Researcher: The target is a bacterial cupin domain-containing protein, possibly one domain of it: MSASIFTHLDDNHPGPWNPHPAFTGVSLKATLCGADTNNAFSAHLVRIDPGCVIGMHTHETQCELHEVAEGSGQCVLAGEVLDYAPGVSAVMPVGAAHEVRAGKNGLKILAKFVPPLV

The starting binder is a nanobody, numbered sequentially along its chain: EVQLQESGGGLVQAGGSLRLSCAASGRTSSINTMGWFRQAPGKEREFVAEIYLGTSVTYYADSVKGRFTISRDNAKNTVYLQMNSLKPEDTAVYYCAARKDIFSPLDYWGQGTQVTVSS

Where do they meet?

Modeller: Mostly on the target's loops, at His20 to Phe23, Met56 to Glu60 and Leu117, with Leu28 and Ile54 contributing from strands. The binder's CDR3 lies against a cluster of histidines and hydrophobic residues, its CDR2 hydrogen-bonds to the target's backbone, and its framework Phe37 and Phe47 cover the target's Pro21. Every structure and binding effect here is a computed prediction, not a measurement.

Researcher: The first step is Arg99Leu, in the binder's CDR3. How does it fare?

Modeller: It scores below the starting design, which remains the running best. Arg99 only grazes the target's His20, yet with leucine the complex has no reliable placement. So light a contact hardly explains that; the arginine may support its own loop.

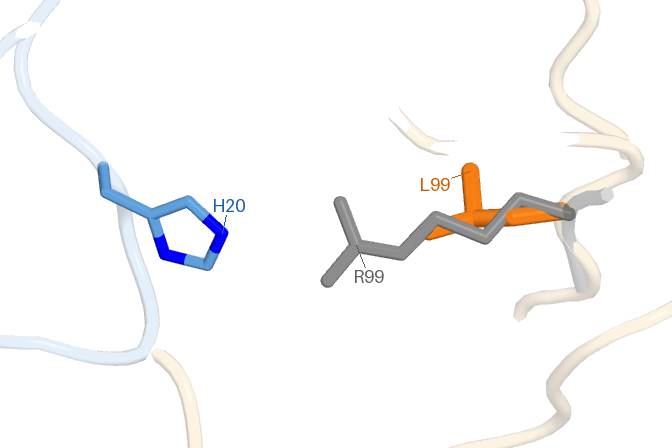
Arg99Leu near the target's His20, overlaid on the earlier pose, with the old side chain gray, the new one orange and target residues blue. The close-ups each come from a single predicted structure, whose polar contacts are dashed; only those that persist from model to model count as bonds in the text.

Researcher: What about Tyr52Ser in CDR2 with Ile102Leu in CDR3?

Modeller: The pair scores far above the start and becomes the running best. Serine gives up the tyrosine's hydrogen bond to the backbone of the target's Thr58. Leucine keeps isoleucine's backbone bond to the target's His20 and its packing against His20, Phe23 and His57. Less crowding or a better-shaped side chain could be responsible, but neither swap can be credited alone.

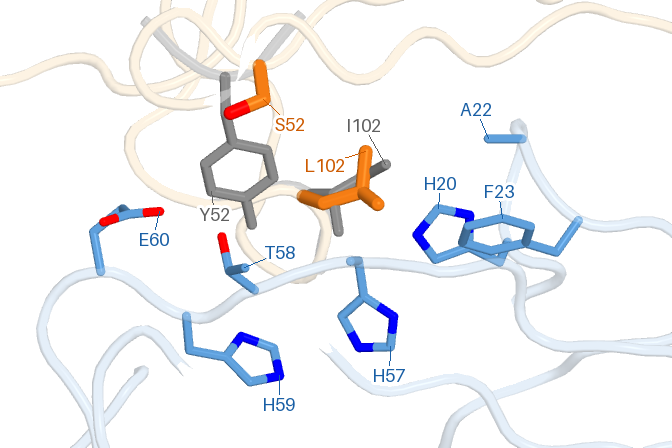
Ile102Leu and Tyr52Ser beside the target's His20, Phe23, His57 and Thr58.

Researcher: And Leu102Phe with Ser104Met, both in CDR3?

Modeller: That scores below the running best. Phenylalanine keeps leucine's contacts and adds the target's Ala22, while methionine rests on the target's Leu117, which serine only skims. The binder's Asn32 also gains hydrogen bonding to the target's Thr58. The added contacts leave the decline unexplained.

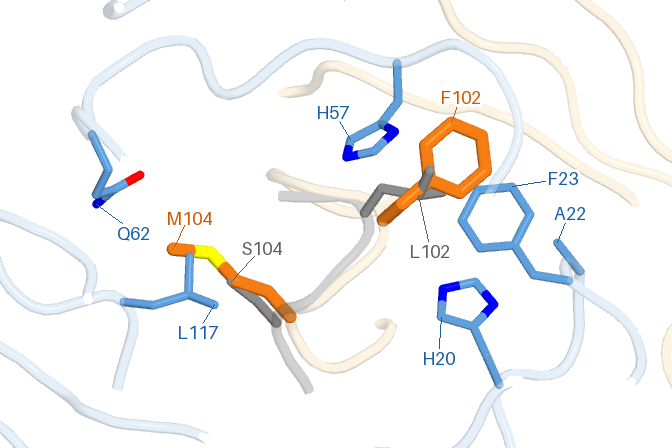
Leu102Phe and Ser104Met with the target's His20, Ala22, Phe23, His57 and Leu117.

Researcher: How do Phe103Trp and Ser104Thr do in the same loop?

Modeller: They score far below the running best. The binder's Phe103 nestles among the target's His20, Phe23, Leu28, Ile54, His57 and His59, and the variant has no dependable pose. Tryptophan may be too large for that pocket, though the threonine could contribute.

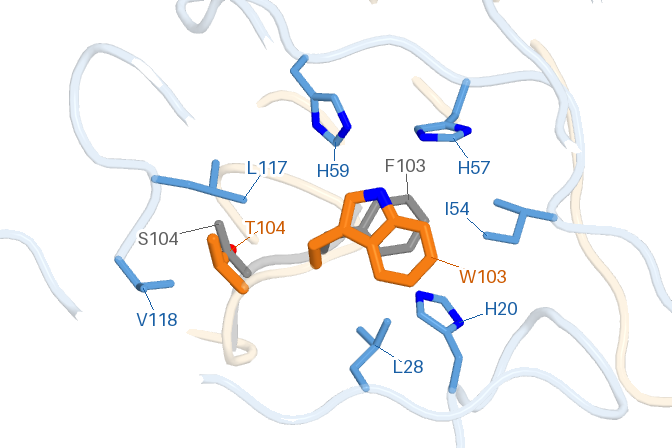
Phe103Trp and Ser104Thr near the target's His20, Leu28, Ile54, His59 and Leu117.

Researcher: What happens with Leu102Val and Phe103His in CDR3?

Modeller: The score falls far below the running best. Both original side chains lie against the target's His20, Phe23 and His57, and without them the docking is uncertain. Valine is shorter and histidine more polar, so together they plausibly weaken the hydrophobic centre of the interface.

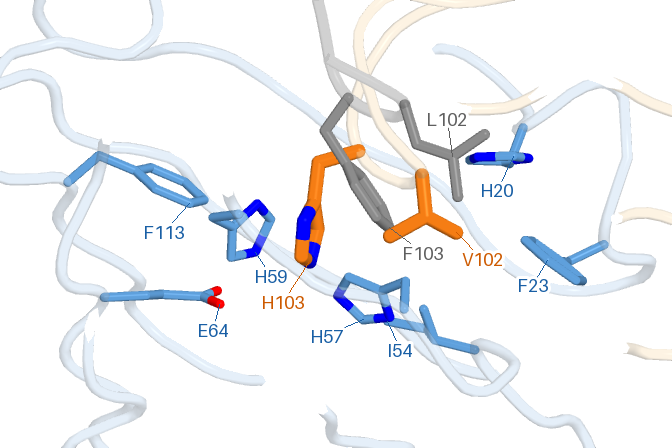
Leu102Val and Phe103His among the target's His20, Phe23, Ile54, His57 and His59.

Researcher: Next come Thr33Val in CDR1 and Thr55Asn in CDR2.

Modeller: These score above the running best and are carried forward. Neither threonine nor valine at 33 holds a contact with the target. At 55, threonine brushes the target's Thr58 and Glu60, and asparagine just Thr58. The contacts don't account for the gain, which might come from the shape of the binder's loops.

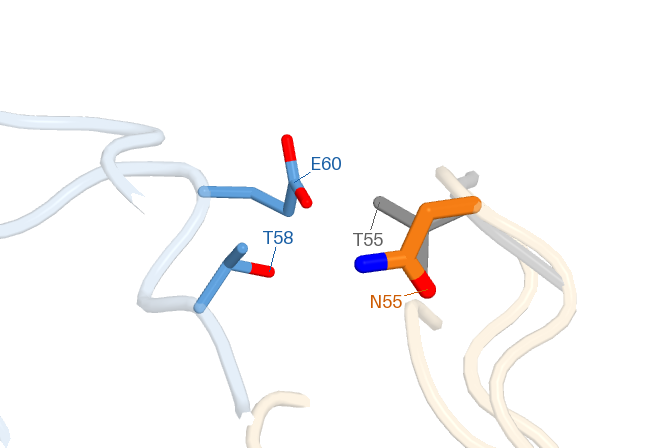
Thr55Asn beside the target's Thr58 and Glu60.

Researcher: What does Ser104Val do alone in CDR3?

Modeller: It scores below the running best. Valine presses against the target's Leu117 and Val118, where serine hardly reaches Leu117. That looks like a good hydrophobic match, so the reason is unclear; a small polar residue may suit the loop's conformation better.

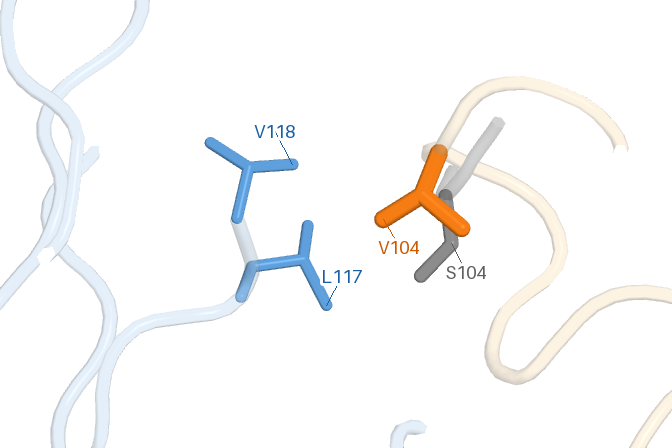
Ser104Val next to the target's Leu117 and Val118.

Researcher: And Glu50Gln, at the base of CDR2?

Modeller: Far below the running best is where it scores. Glu50 has only a glancing contact with the target's Ala22, but glutamine leaves the binding position unresolved. The swap keeps the size and removes the charge, suggesting that the carboxylate matters, perhaps within the binder.

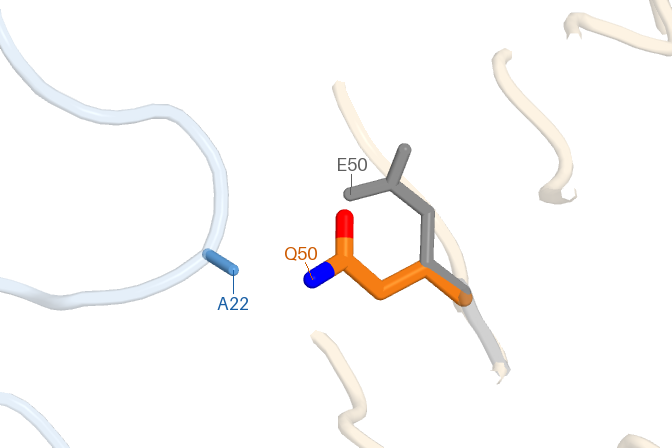
Glu50Gln near the target's Ala22, overlaid on the earlier pose.

Researcher: How about Val57Lys in CDR2 with Asp101Leu in CDR3?

Modeller: Together they score far below the running best. The binder's Val57 skims the target's Met56, while Asp101 hydrogen-bonds to the target's His59 and lies against Leu117. No trustworthy pose emerges. Leucine cannot make that hydrogen bond, and lysine puts a charge beside methionine; either could hurt.

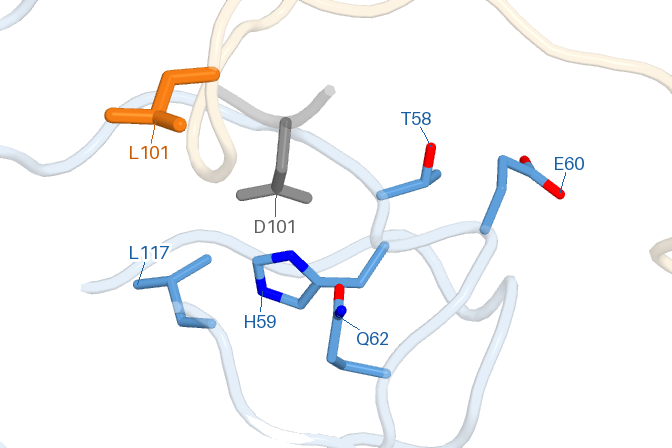
Asp101Leu near the target's His59, Glu60 and Leu117.

Researcher: What of Val57Ile in CDR2 with Leu102Phe in CDR3?

Modeller: This variant scores far below the running best. Isoleucine stays at the fringe of the target's Met56 and Thr58. Phe102 retains the backbone bond to the target's His20 but loses leucine's packing against His20, Phe23 and His57. The binder's Ser52 and Asn55 gain hydrogen bonds to the target's Glu60 and Thr58, apparently without compensating. Both variants with Phe102 fall short, hinting at a poor fit, though neither isolates it.

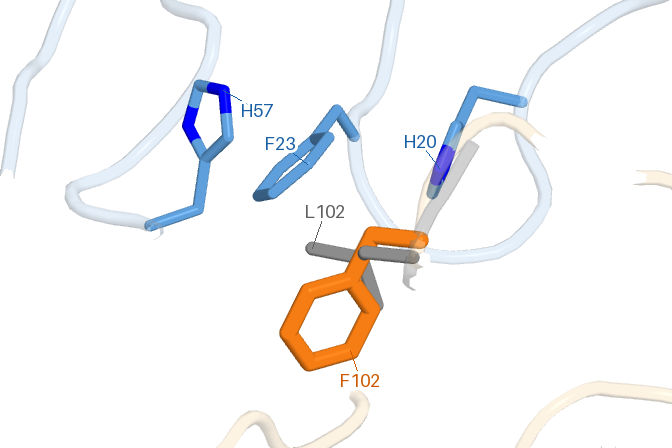
Leu102Phe with the target's His20, Phe23 and His57.

Researcher: Suppose Ser52Tyr and Leu102Ile restore the starting residues in CDR2 and CDR3?

Modeller: The reversal scores far below the running best. Tyr52 now lies against the target's Phe23 and His57, where serine only brushes Thr58. Ile102 keeps its backbone bond but loses packing with the target's His20 and Phe23, and the binder's Phe103 shifts away from Phe23 and His57 towards the target's Phe113. The tyrosine may be competing with CDR3 for the same surface.

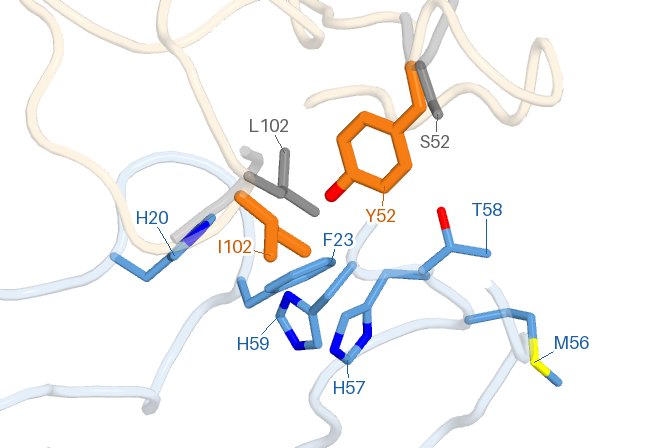
Leu102Ile and Ser52Tyr around the target's His20, Phe23, His57 and Thr58.

Researcher: And Leu102Ile paired with Asn55Ser in CDR2?

Modeller: That combination scores below the running best. Ser55 hydrogen-bonds to the target's Thr58 and, through its backbone, to Glu60, going beyond asparagine's light touch. Ile102 matches leucine's contacts. However, the binder's Tyr59 loses its bond to the backbone of the target's Met56, and Phe103 loses the target's His57. Those losses may outweigh the gains.

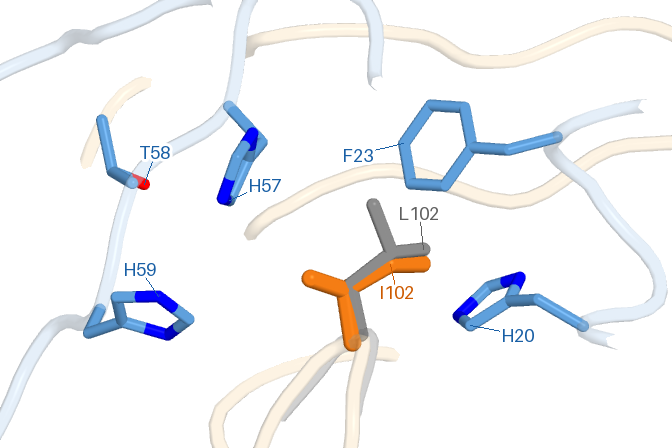
Leu102Ile beside the target's His20, Phe23 and His57.

Researcher: What does Asp101Met do by itself in CDR3?

Modeller: It scores far below the running best. With methionine replacing the aspartate that hydrogen-bonds to the target's His59, the binder has no settled placement. Like the variant with leucine here, this suggests that a hydrophobic side chain cannot stand in for the carboxylate, even beside the target's Leu117.

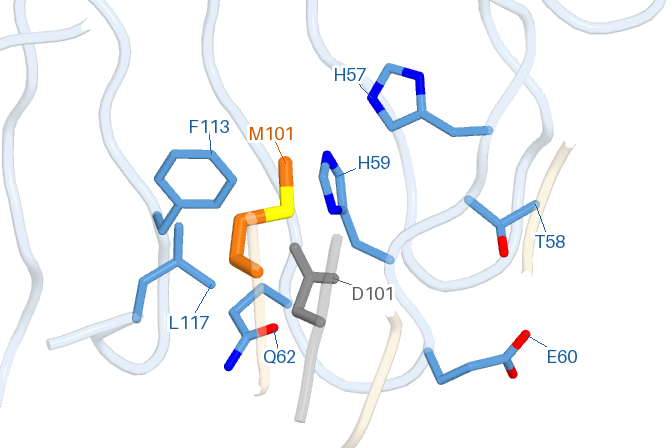
Asp101Met near the target's His59, Gln62 and Leu117.

Researcher: How do Phe103Asn and Ser104Asn fare in that loop?

Modeller: Their score lands far below the running best. The pose becomes unreliable once the ring reaching the target's Leu28 and Ile54 and the serine near its Leu117 are gone. A small polar amide probably fills that pocket poorly, although the swaps can't be separated here.

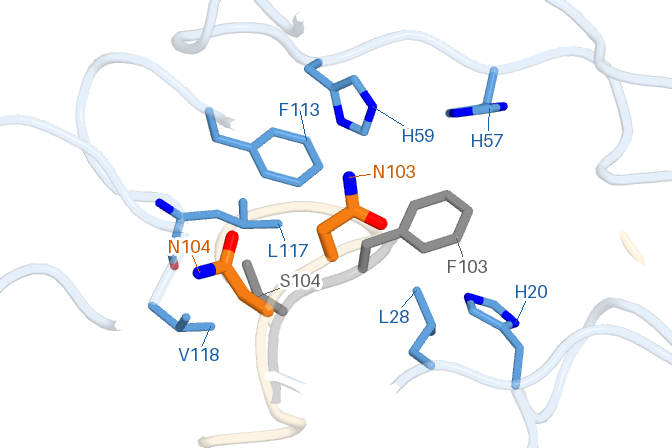
Phe103Asn and Ser104Asn near the target's Leu28, His59 and Leu117, overlaid on the earlier pose.

Researcher: What about Tyr59Val in CDR2 with Phe103Tyr in CDR3?

Modeller: This pair scores far below the running best. The binder's Tyr59 leans on the target's Phe23 and hydrogen-bonds to the Met56 backbone, and the variant cannot be placed with confidence. Valine lacks both ring and hydroxyl, while tyrosine at 103 would bring a hydroxyl into a partly hydrophobic pocket. Either is a possible cause.

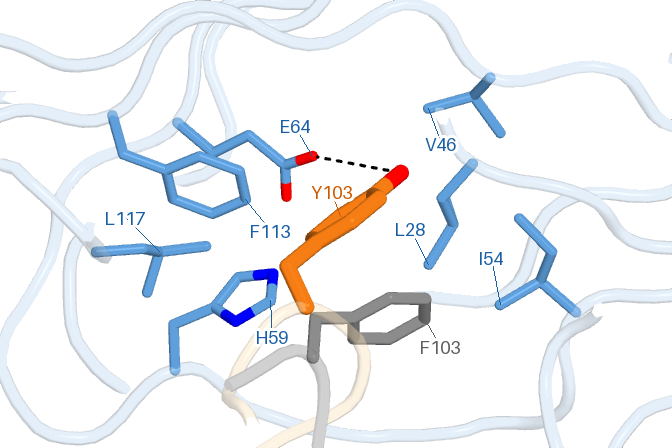
Phe103Tyr among the target's Leu28, Ile54, His59 and Phe113.

Researcher: And Val33Gly in CDR1 with Asn55Gly in CDR2?

Modeller: The glycines score far below the running best. Val33 has no lasting target contact and Asn55 only grazes the target's Thr58, yet no convincing pose remains. Lost contacts explain little; glycine's flexibility may loosen the loops.

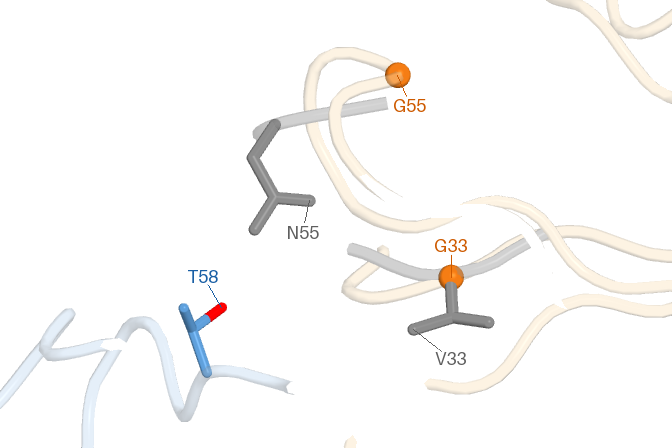
Val33Gly and Asn55Gly, with the target's Thr58, overlaid on the earlier pose.

Researcher: What does Val57Phe do in CDR2?

Modeller: It scores above the running best and takes its place. Valine scarcely reaches the target's Met56, whereas phenylalanine lies against the target's Met56, His57 and Ala97. The binder's Asn55 also gains a hydrogen bond to the target's Thr58. The ring seems to cover surface that valine leaves open.

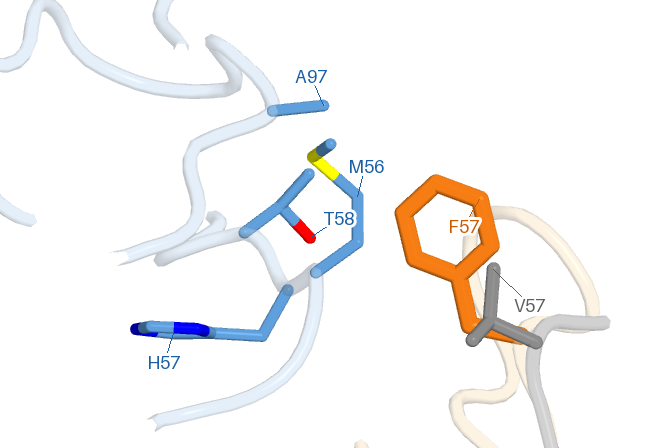
Val57Phe with the target's Met56, His57, Thr58 and Ala97.

Researcher: How does Tyr59Glu fare nearby in CDR2?

Modeller: It scores far below the running best. Glutamate gives no dependable pose in place of the tyrosine that touches the target's Phe23 and bonds to the Met56 backbone. As with valine here, the likely loss is a ring and a hydrogen-bonding hydroxyl in one side chain.

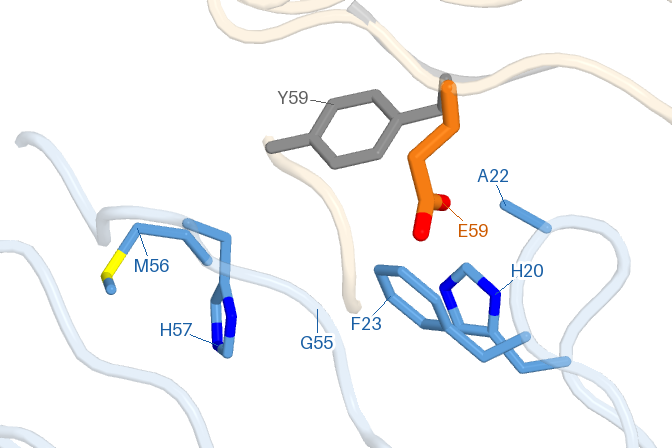
Tyr59Glu near the target's Phe23, Met56 and His57, overlaid on the earlier pose.

Researcher: And Phe103Asn alone, in CDR3?

Modeller: The swap scores far below the running best. Removing the ring from among the target's Phe23, Leu28, Ile54 and histidines is enough to leave the docking uncertain. With the tryptophan, histidine and tyrosine variants, this suggests a pocket selective for both size and nonpolar character.

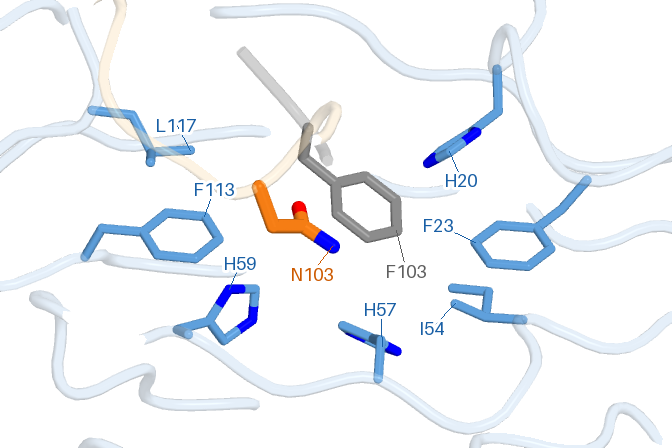
Phe103Asn among the target's His20, Phe23, Ile54, His57 and His59.

Researcher: Which design is best overall?

Modeller: The one carrying Thr33Val, Tyr52Ser, Thr55Asn, Val57Phe and Ile102Leu. It scores far above the start, with a confidently predicted interface: EVQLQESGGGLVQAGGSLRLSCAASGRTSSINVMGWFRQAPGKEREFVAEISLGNSFTYYADSVKGRFTISRDNAKNTVYLQMNSLKPEDTAVYYCAARKDLFSPLDYWGQGTQVTVSS

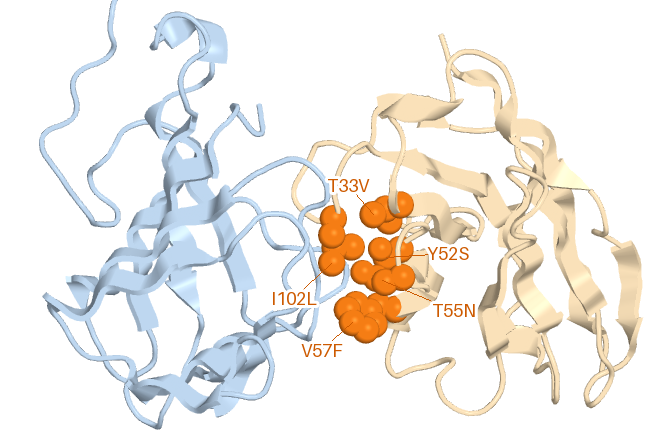
The whole final complex, with the target pale blue, the binder pale orange and side chains that differ from the start as orange spheres.

Researcher: So what does this target want from a binder?

Modeller: The predictions favor a CDR3 with Phe103 in the pocket lined by the target's Phe23, Leu28, Ile54 and histidines, Leu102 against the target's His20, and Asp101 hydrogen-bonded to the target's His59. In CDR2 they favor aromatic Phe57 over the target's Met56 and Ala97, Tyr59 bonded to the Met56 backbone, and polar Asn55 beside the target's Thr58. A small Ser52 does well in company with Leu102, and the binder's framework Phe37 and Phe47 cover the target's Pro21 in both the starting and final designs.

They disfavor polar or bulkier replacements at the binder's 103, hydrophobic ones at 101 and 104, and losing Tyr59. The binder's Glu50 and Arg99 are best kept despite their slight contacts, and extra contacts bring little predicted benefit when they come at the expense of the packing at 102 and 103.